Tuning an antibody against a YCII-related domain protein

The target is a YCII-related domain-containing protein from Actinomycetes, possibly a single domain of it: MKFLLNVYQRPSMVVSPPEDERDELLDHEEFVTMVTESGELVGVEAIADPSTGAVVRVRGGVPTVTDGPYLQAEDFVAGYYVVDCESRERAVELAALAPGARFLGVEVRPLMGSAGMEM

The starting binder is an antibody Fv with heavy and light variable domains: VH: EVQLVQSGAEVKKPGASVKVSCKASGYTFTSDRLHWVRQAPGQGLEWIGGINYNTGFTKYRQKFQGRVTMTADTSTSTVYMELSSLRSEDTAVYYCARTVRYSGNIFSSSKTFVWGQGTLVTVSS VL: DVQVTQSPSSLSASVGDRVTITCRSSQSVDKSLGLSTFSWYLHKPGKAPQLLIYEASNRASGVPDRFSGSGSGTDFTLTISSLQPEDFATYYCMQRYLPSTTFGQGTKVEIK

The predicted pose of the binder on its target:
């Protein structure tokens, strides 16, 4: 089963404190190593700052583009992991080990793209 | 402001082991990753491996796999590197270093090293 | 393990010269994956290595603008546009490909 693990941050956290790092059990490097060695890693992407994004809408056949994120929220997804593991419980266990779990958190979302179509 | 203090110089015979320590000065390690890098006389910098201070997770360069062990003592804010089966080629200055991020982005690989003063290990018959 | 090949191993130059140092990695640096990055260090005898360039092209704080980095993928270049007396040192590229760190062999820049 595939799961999306969304890692959240805030703008204040992106400005690195000079002397303190966050209390992370595993950092990005170590987490990727662990899930690669276990065969559970499908994908990983870091996401650029929300201000670099855009929202496109089409109304009456006319596209409009609005700079910035879809939601004007303080918290944003800084990146994600896609894991393929045996259960939701395993995905939650992985999320608890992932970077960001001890800060704003890691959102676990099941992915349906591998289910295929049945007739 | 952050300083890493390493143990003193050592002289060893071939086949022996050496254990070098690296301790924080002026703060306690929290979420640090510690790395060991060496420089043999007339040679370049060579990364040996790294350790997660909190979890003890380690990764070693393949060349050193089986000969190096890195450990952390969280009660004393100290990291150790032990290198066994020493050869004359292991004569070098051994540096510990901690990583510091240039960005608060968790997915950034942009880290630099803050280095200890180095420890000379001499392996001679 | 990731391997990084640095060239030249040494060069002789005069004050005012333009110097170019290259590194080639066995593993592509792709920032979109969040798995690797590339940096340049200066090292003088008796001192700790000093960061010059991080993320392939960004100068570290206090580094003069005569130092520039470029490159992507597997090929990276450090350029010193006008060599100064304090720039005679050994230069290293470094790649982090999570979780490993690999230094190039070094380039010794000597006065001609």
């Amino acid at each position: 089963m595939k799961f999306l693990l969304n890692v959240y941050q805030r703008p204040s956290m992106v400005v690195s404190p000079p002397e303190d790092e966050r209390d992370e059990l595993l950092d990005h490097e170590e987490f990727v190593t662990m899930v690669t060695e276990s065969g559970e890693l499908v994908g990983v992407e870091a996401i650029a700052d929300p201000s670099t994004g855009a929202v496109v809408r089409v109304r009456g056949g006319v596209p409009t583009v609005t700079d910035g994120p879809y939601l004007q929220a303080e918290d944003f997804v800084a990146g994600y992991y896609v894991v393929d593991c045996e259960s939701r419980e395993r995905a939650v266990e992985l999320a608890a080990l992932a970077p960001g779990a001890r800060f704003l958190g890691v959102e676990v979302r099941p992915l349906m793209g591998s289910a295929g179509m049945e007739m | 402001e952050v300083q890493l203090v390493q143990s003193g110089a050592e002289v060893k015979k071939p086949g022996a082991s050496v254990k070098v320590s690296c301790k924080a000065s002026g703060y306690t390690f929290t979420s640090d990753r510690l790395h060991w890098v060496r420089q043999a006389p007339g040679q370049g910098l060579e990364w040996i491996g790294g350790i997660n201070y909190n979890t003890g997770f380690t990764k070693y360069r393949q060349k050193f796999q089986g000969r190096v062990t890195m450990t952390a003592d969280t009660s004393t804010s100290t990291v150790y590197m032990e290198l066994s089966s020493l050869r004359s080629e292991d004569t070098a200055v051994y540096y510990c270093a901690r990583t510091v991020r240039y960005s608060g982005n968790i997915f950034s690989s942009s880290k630099t090293f803050v280095w200890g003063q180095g420890t000379l290990v001499t392996v001679s018959s | 393990d990731v391997q990084v090949t640095q060239s030249p191993s040494s060069l002789s130059a005069s004050v005012g010269d333009r110097v170019t140092i290259t590194c080639r990695s066995s593993q592509s640096v792709d920032k979109s994956l969040g798995l690797s990055t590339f940096s340049w260090y200066l090292h003088k005898p008796g001192k700790a290595p000093q960061l010059l360039i991080y993320e392939a092209s960004n100068r570290a704080s206090g580094v003069p603008d005569r130092f520039s980095g470029s490159g992507s993928g597997t090929d990276f270049t450090l350029t010193i546009s006008s060599l100064q007396p304090e720039d005679f040192a050994t230069y290293y590229c470094m790649q982090r490909y999570l979780p490993s760190t690999t230094f190039g062999q070094g380039t010794k820049v000597e006065i001609k």

The site has an acidic stretch, including target E24, D27, E29 and E30, and a largely nonpolar strand surface around target V7, V44, A46 and A78. In the starting design, heavy R33, R101 and K111 and light R96 form salt bridges with the acids. Heavy I106 and F107, in the CDR-H3 loop, lie against the strands.

Structures here are computed rather than measured, as is every judgment of whether a substitution strengthens, weakens or preserves binding. Residues are numbered sequentially along each chain, and each variant is built on and compared with the running best.

What does heavy I106P do to the starting design? Prediction: affinity falls, and the start remains the running best. The isoleucine rests against target V7, Q9 and P99 and makes a backbone hydrogen bond to Q9. Proline lacks an amide hydrogen and restricts the backbone, which could disrupt this arrangement, but the variant gives no reliable pose to check.

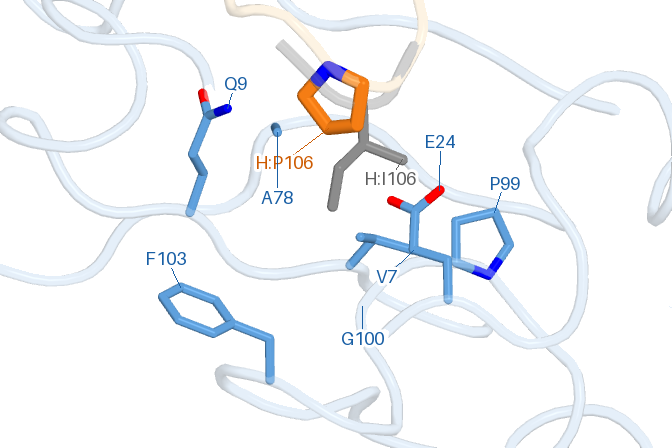
Heavy I106P near target V7, Q9 and P99, with the old side chain gray, the new one orange and target residues blue. Throughout, dashed lines are the polar contacts of just the one model drawn; the text follows the consensus of the predictions, so the two can differ.

How does light P99F fare? Prediction: affinity rises, and this variant becomes the running best. In CDR-L3, the proline touches target T33, whereas phenylalanine lies against E30 on the same helix. The ring may cover the nonpolar part of that glutamate well enough to outweigh contacts lost elsewhere, including that of heavy F107 with target Y80.

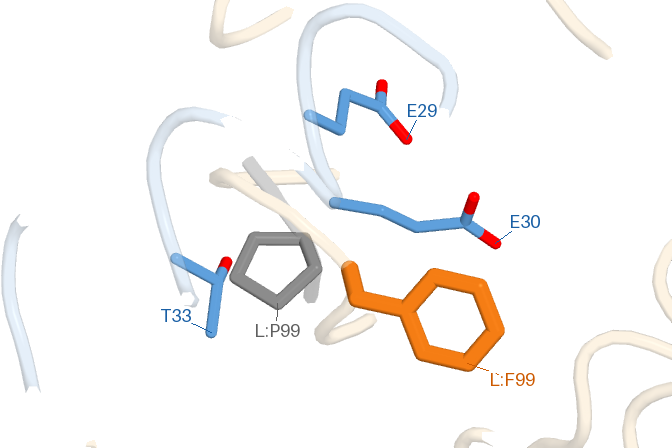
Light P99F beside target E29, E30 and T33.

What about heavy R33K and T55W with light L35T? Prediction: affinity is about the same, so the running best stays. Lysine keeps the arginine's salt bridge to target E30 but loses the one to D27. Tryptophan reaches target L26 and M34, where threonine only grazes L25, and light T35 keeps target V32 while giving up H28. Gains and losses may cancel.

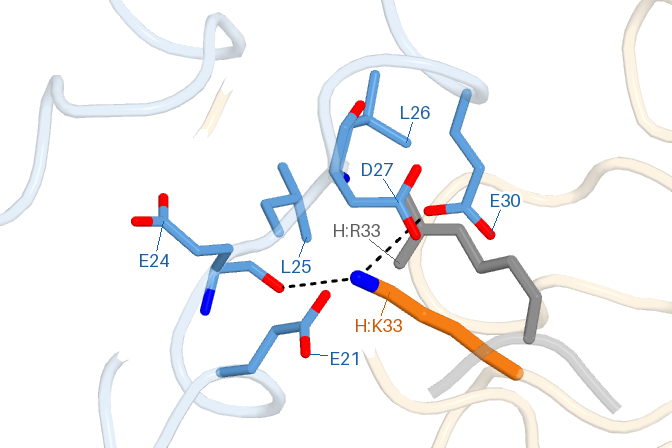
Heavy R33K near target L25, D27 and E30, with the old binder laid onto the new pose.

What happens with heavy G104D plus light L33H and G34Y? Prediction: binding is essentially unchanged, and none is kept. Light Y34 adds packing against target V44, E45 and A46 and hydrogen bonds to H28 and E45. However, light H33 loses the leucine's hold on target H28 and E45, and heavy D104 loses the glycine's backbone hydrogen bonds to target Q9 and V14. This looks like another even trade.

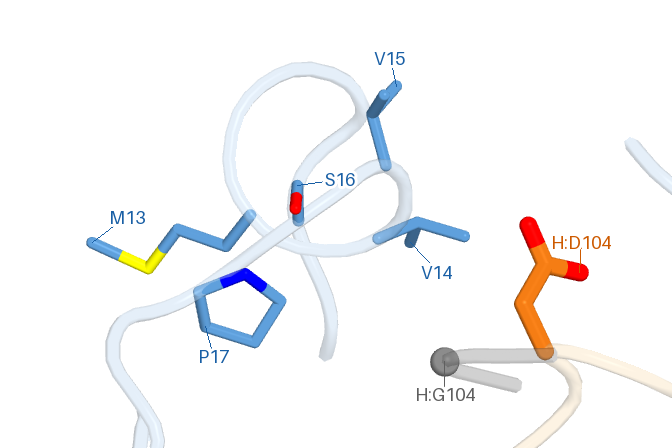
Heavy G104D beside target M13 through P17.

Does light T37S matter? Prediction: the effect is neutral, and the threonine stays. Neither side chain at this CDR-L1 position makes lasting contact with the target, so removing a methyl group probably leaves the interface much as it is.

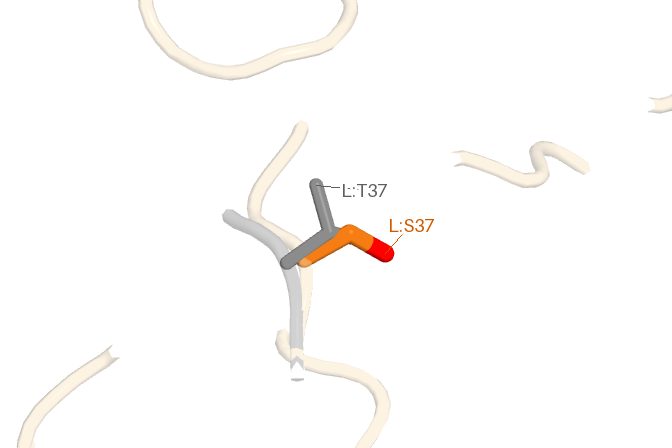
Light T37S, with no target residue close enough to draw.

What comes of heavy Y27H with light R96E and L98H? Prediction: a large loss of affinity, so all are set aside. In the running best, light R96 pairs with target E29, light L98 touches target V32, and heavy Y27 has no stable target contact. Putting a glutamate opposite E29 plausibly turns attraction into repulsion. The variant cannot be placed with confidence, though, and the substitutions are not separated.

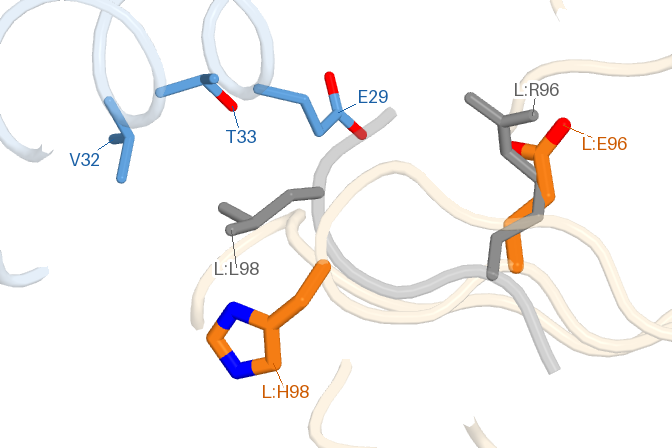
Light L98H and R96E near target E29, V32 and T33.

What is the effect of heavy N105L? Prediction: the effect is positive, and the leucine joins light F99 in the running best. Asparagine only brushes target Q9 and V14, while leucine settles against V14. Nearby, heavy F107 gains contact with target E45 and Y80. A nonpolar side chain seems a better partner for the valine than a polar amide.

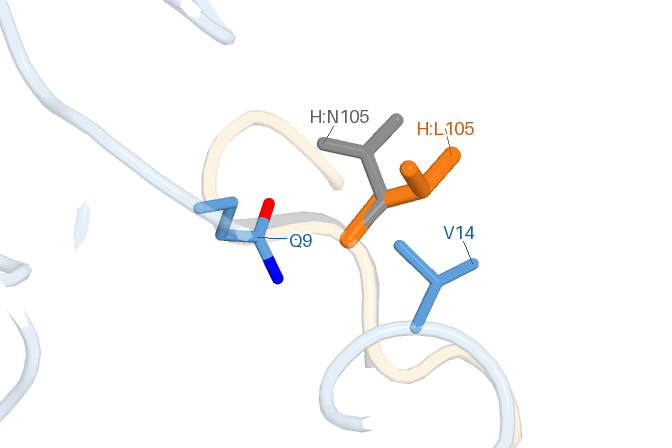
Heavy N105L beside target Q9 and V14.

How do heavy G104Y, L105F and K111Y fare together? Prediction: affinity is higher, and all three are carried forward. Heavy Y104 keeps the backbone hydrogen bond to target Q9, adds one to the backbone of V14, and lies along V14, S16 and P17. Heavy F105 extends the leucine's reach from target V14 to A46 and A78. Heavy Y111 trades salt bridges with target D27 and E29 for a hydrogen bond to D27. Broader packing by the rings may drive the gain, but this variant alone cannot assign credit.

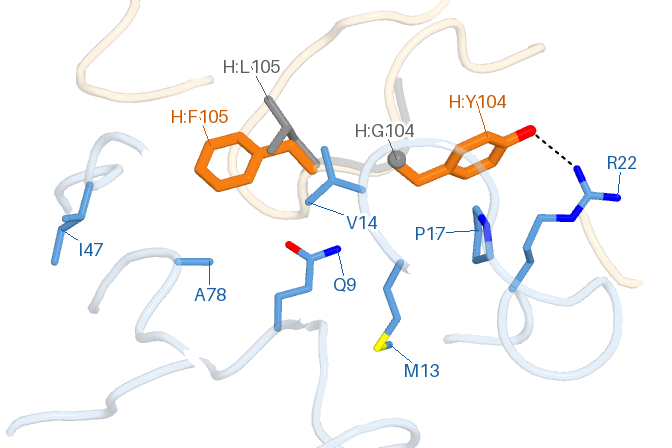
Heavy G104Y and L105F near target Q9, V14, P17 and A78.

What does light L98Q do? Prediction: affinity falls sharply, and the leucine stays. Leucine sits against target V32, whereas glutamine merely skims E29. The polar amide is probably a poor match for that hydrophobic spot. Contacts also slip farther away, including the backbone bond between heavy Y104 and target V14.

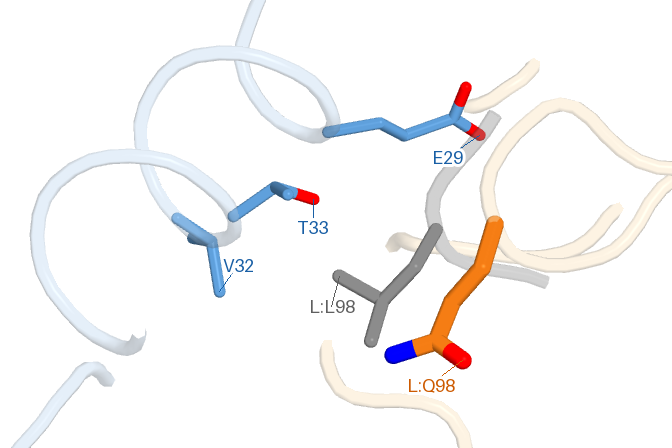
Light L98Q beside target E29, V32 and T33.

What if heavy S109M and Y111M are combined with light F99L? Prediction: the variant binds far more weakly and is dropped. Heavy S109 and Y111 hydrogen-bond to target E29 and D27, respectively, and the methionines keep neither bond. Light L99 touches target E29, E30 and T33 but loses the backbone bond to E29. Depriving the acids of polar partners is a likely cost, though no single substitution can be blamed.

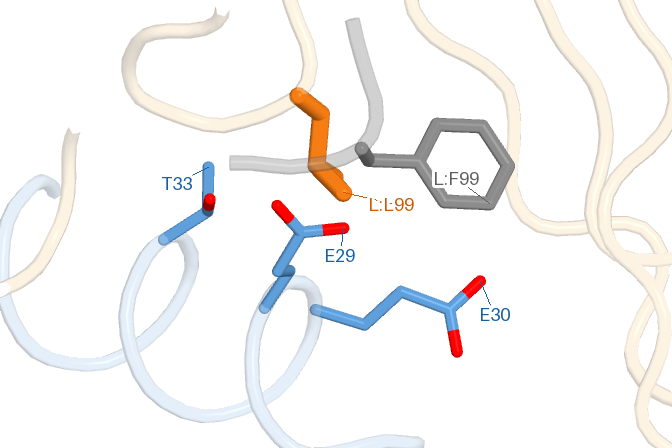
Light F99L beside target E29, E30 and T33.

What happens when heavy Y104G restores the original glycine? Prediction: a large loss, so the tyrosine is retained. Glycine keeps the backbone bond to target Q9 but loses the bond to V14 and the packing along V14, S16 and P17. Heavy F105 also comes away from target V14. This isolates the tyrosine's value in the running best and suggests that it helps seat its neighbor.

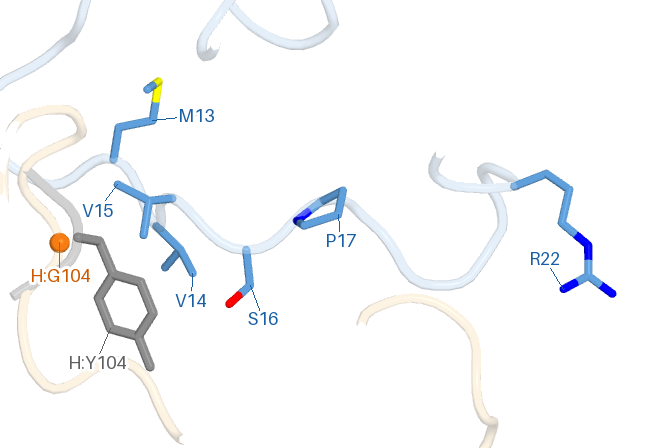
Heavy Y104G near target V14, S16 and P17.

How about heavy T55I and F57H with light F99R? Prediction: the effect is strongly negative, and the running best stands. Heavy I55 still touches target L25, but heavy H57 loses the phenylalanine's contact with target E30 and T33. Light R99 keeps the backbone bond to target E29 and lies against E29, E30 and T33 without forming a salt bridge. Lost aromatic packing may be responsible, though the individual effects are unresolved.

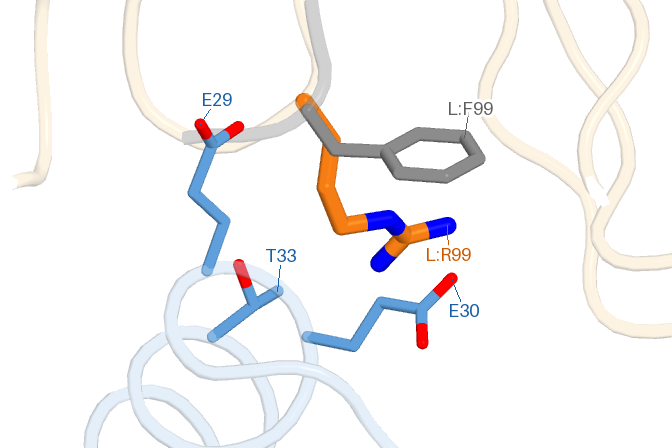
Light F99R beside target E29, E30 and T33.

What does heavy F105N, a return to the starting residue, do? Prediction: affinity is much lower, and the phenylalanine stays. The ring spans target V14, A46 and A78, while asparagine hardly reaches Q9. Heavy Y104 also loses its backbone bonds to target Q9 and V14. Together with the leucine variant, this suggests that hydrophobic packing here supports the surrounding loop.

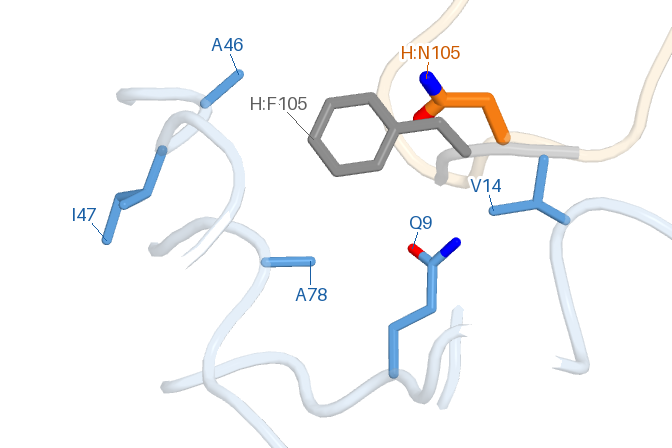
Heavy F105N near target Q9, V14, A46 and A78.

What follows from light R96S? Prediction: affinity falls steeply, so the arginine is kept. It forms salt bridges with target D27 and E29, whereas the short, neutral serine makes only glancing contact with E29. Heavy Y104, F105 and F107 lose contacts too. A long, positive side chain appears important here, which also fits the earlier variant containing light R96E.

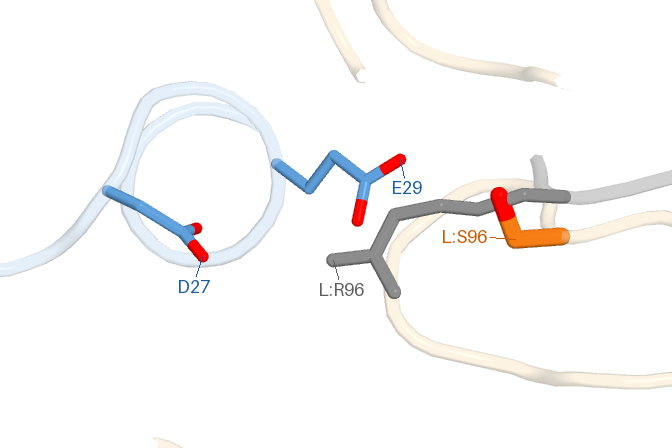
Light R96S beside target D27 and E29.

How does heavy Y104V compare? Prediction: the variant binds much more weakly and is not kept. Valine retains the backbone bond to target Q9 and touches M13 through P17 as well as R22, so the breadth of contact does not explain the result. As with the return to glycine, the backbone bond to target V14 disappears and heavy F105 leaves that residue. The tyrosine may hold the loop in a shape that valine does not support.

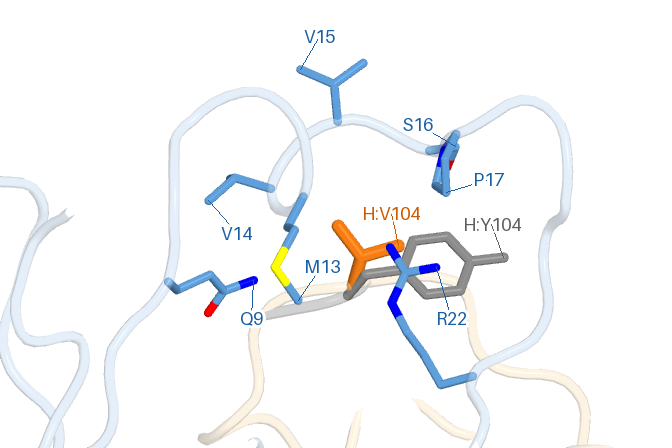
Heavy Y104V near target Q9, M13 through P17, and R22.

The best design overall carries heavy G104Y, N105F and K111Y with light P99F. It has a confidently modelled interface and is predicted to bind far more tightly than the start.

Its sequence is: VH: EVQLVQSGAEVKKPGASVKVSCKASGYTFTSDRLHWVRQAPGQGLEWIGGINYNTGFTKYRQKFQGRVTMTADTSTSTVYMELSSLRSEDTAVYYCARTVRYSYFIFSSSYTFVWGQGTLVTVSS VL: DVQVTQSPSSLSASVGDRVTITCRSSQSVDKSLGLSTFSWYLHKPGKAPQLLIYEASNRASGVPDRFSGSGSGTDFTLTISSLQPEDFATYYCMQRYLFSTTFGQGTKVEIK

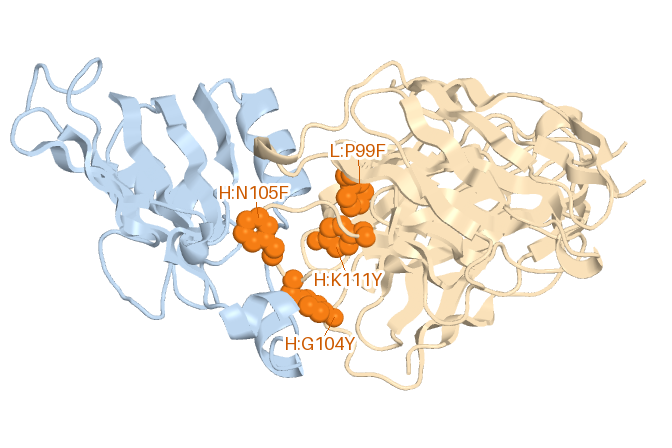
The final complex, with the target pale blue, the binder pale orange and the side chains that differ from the start as orange spheres.

Against this target, the predictions favor a hydrophobic, aromatic stretch in CDR-H3. Heavy Y104 lies along target V14 to P17, and heavy F105 links target V14 to the strands, although phenylalanine is never compared with leucine there in isolation. Heavy I106 and F107 cover the strand surface, with the case for F107 resting on contacts alone. Along the target helix, the favored residues are a nonpolar light L98 against V32 and an aromatic light F99 against E30.

For the acidic stretch, the predictions favor positive charge and hydrogen-bond donors, most clearly light R96, with heavy R33, N52, R101, S109 and Y111 supplying further modelled contacts. They argue against proline at heavy 106, glycine or valine in place of heavy Y104, polar amides at heavy 105 or light 98, and removing the positive charge at light 96.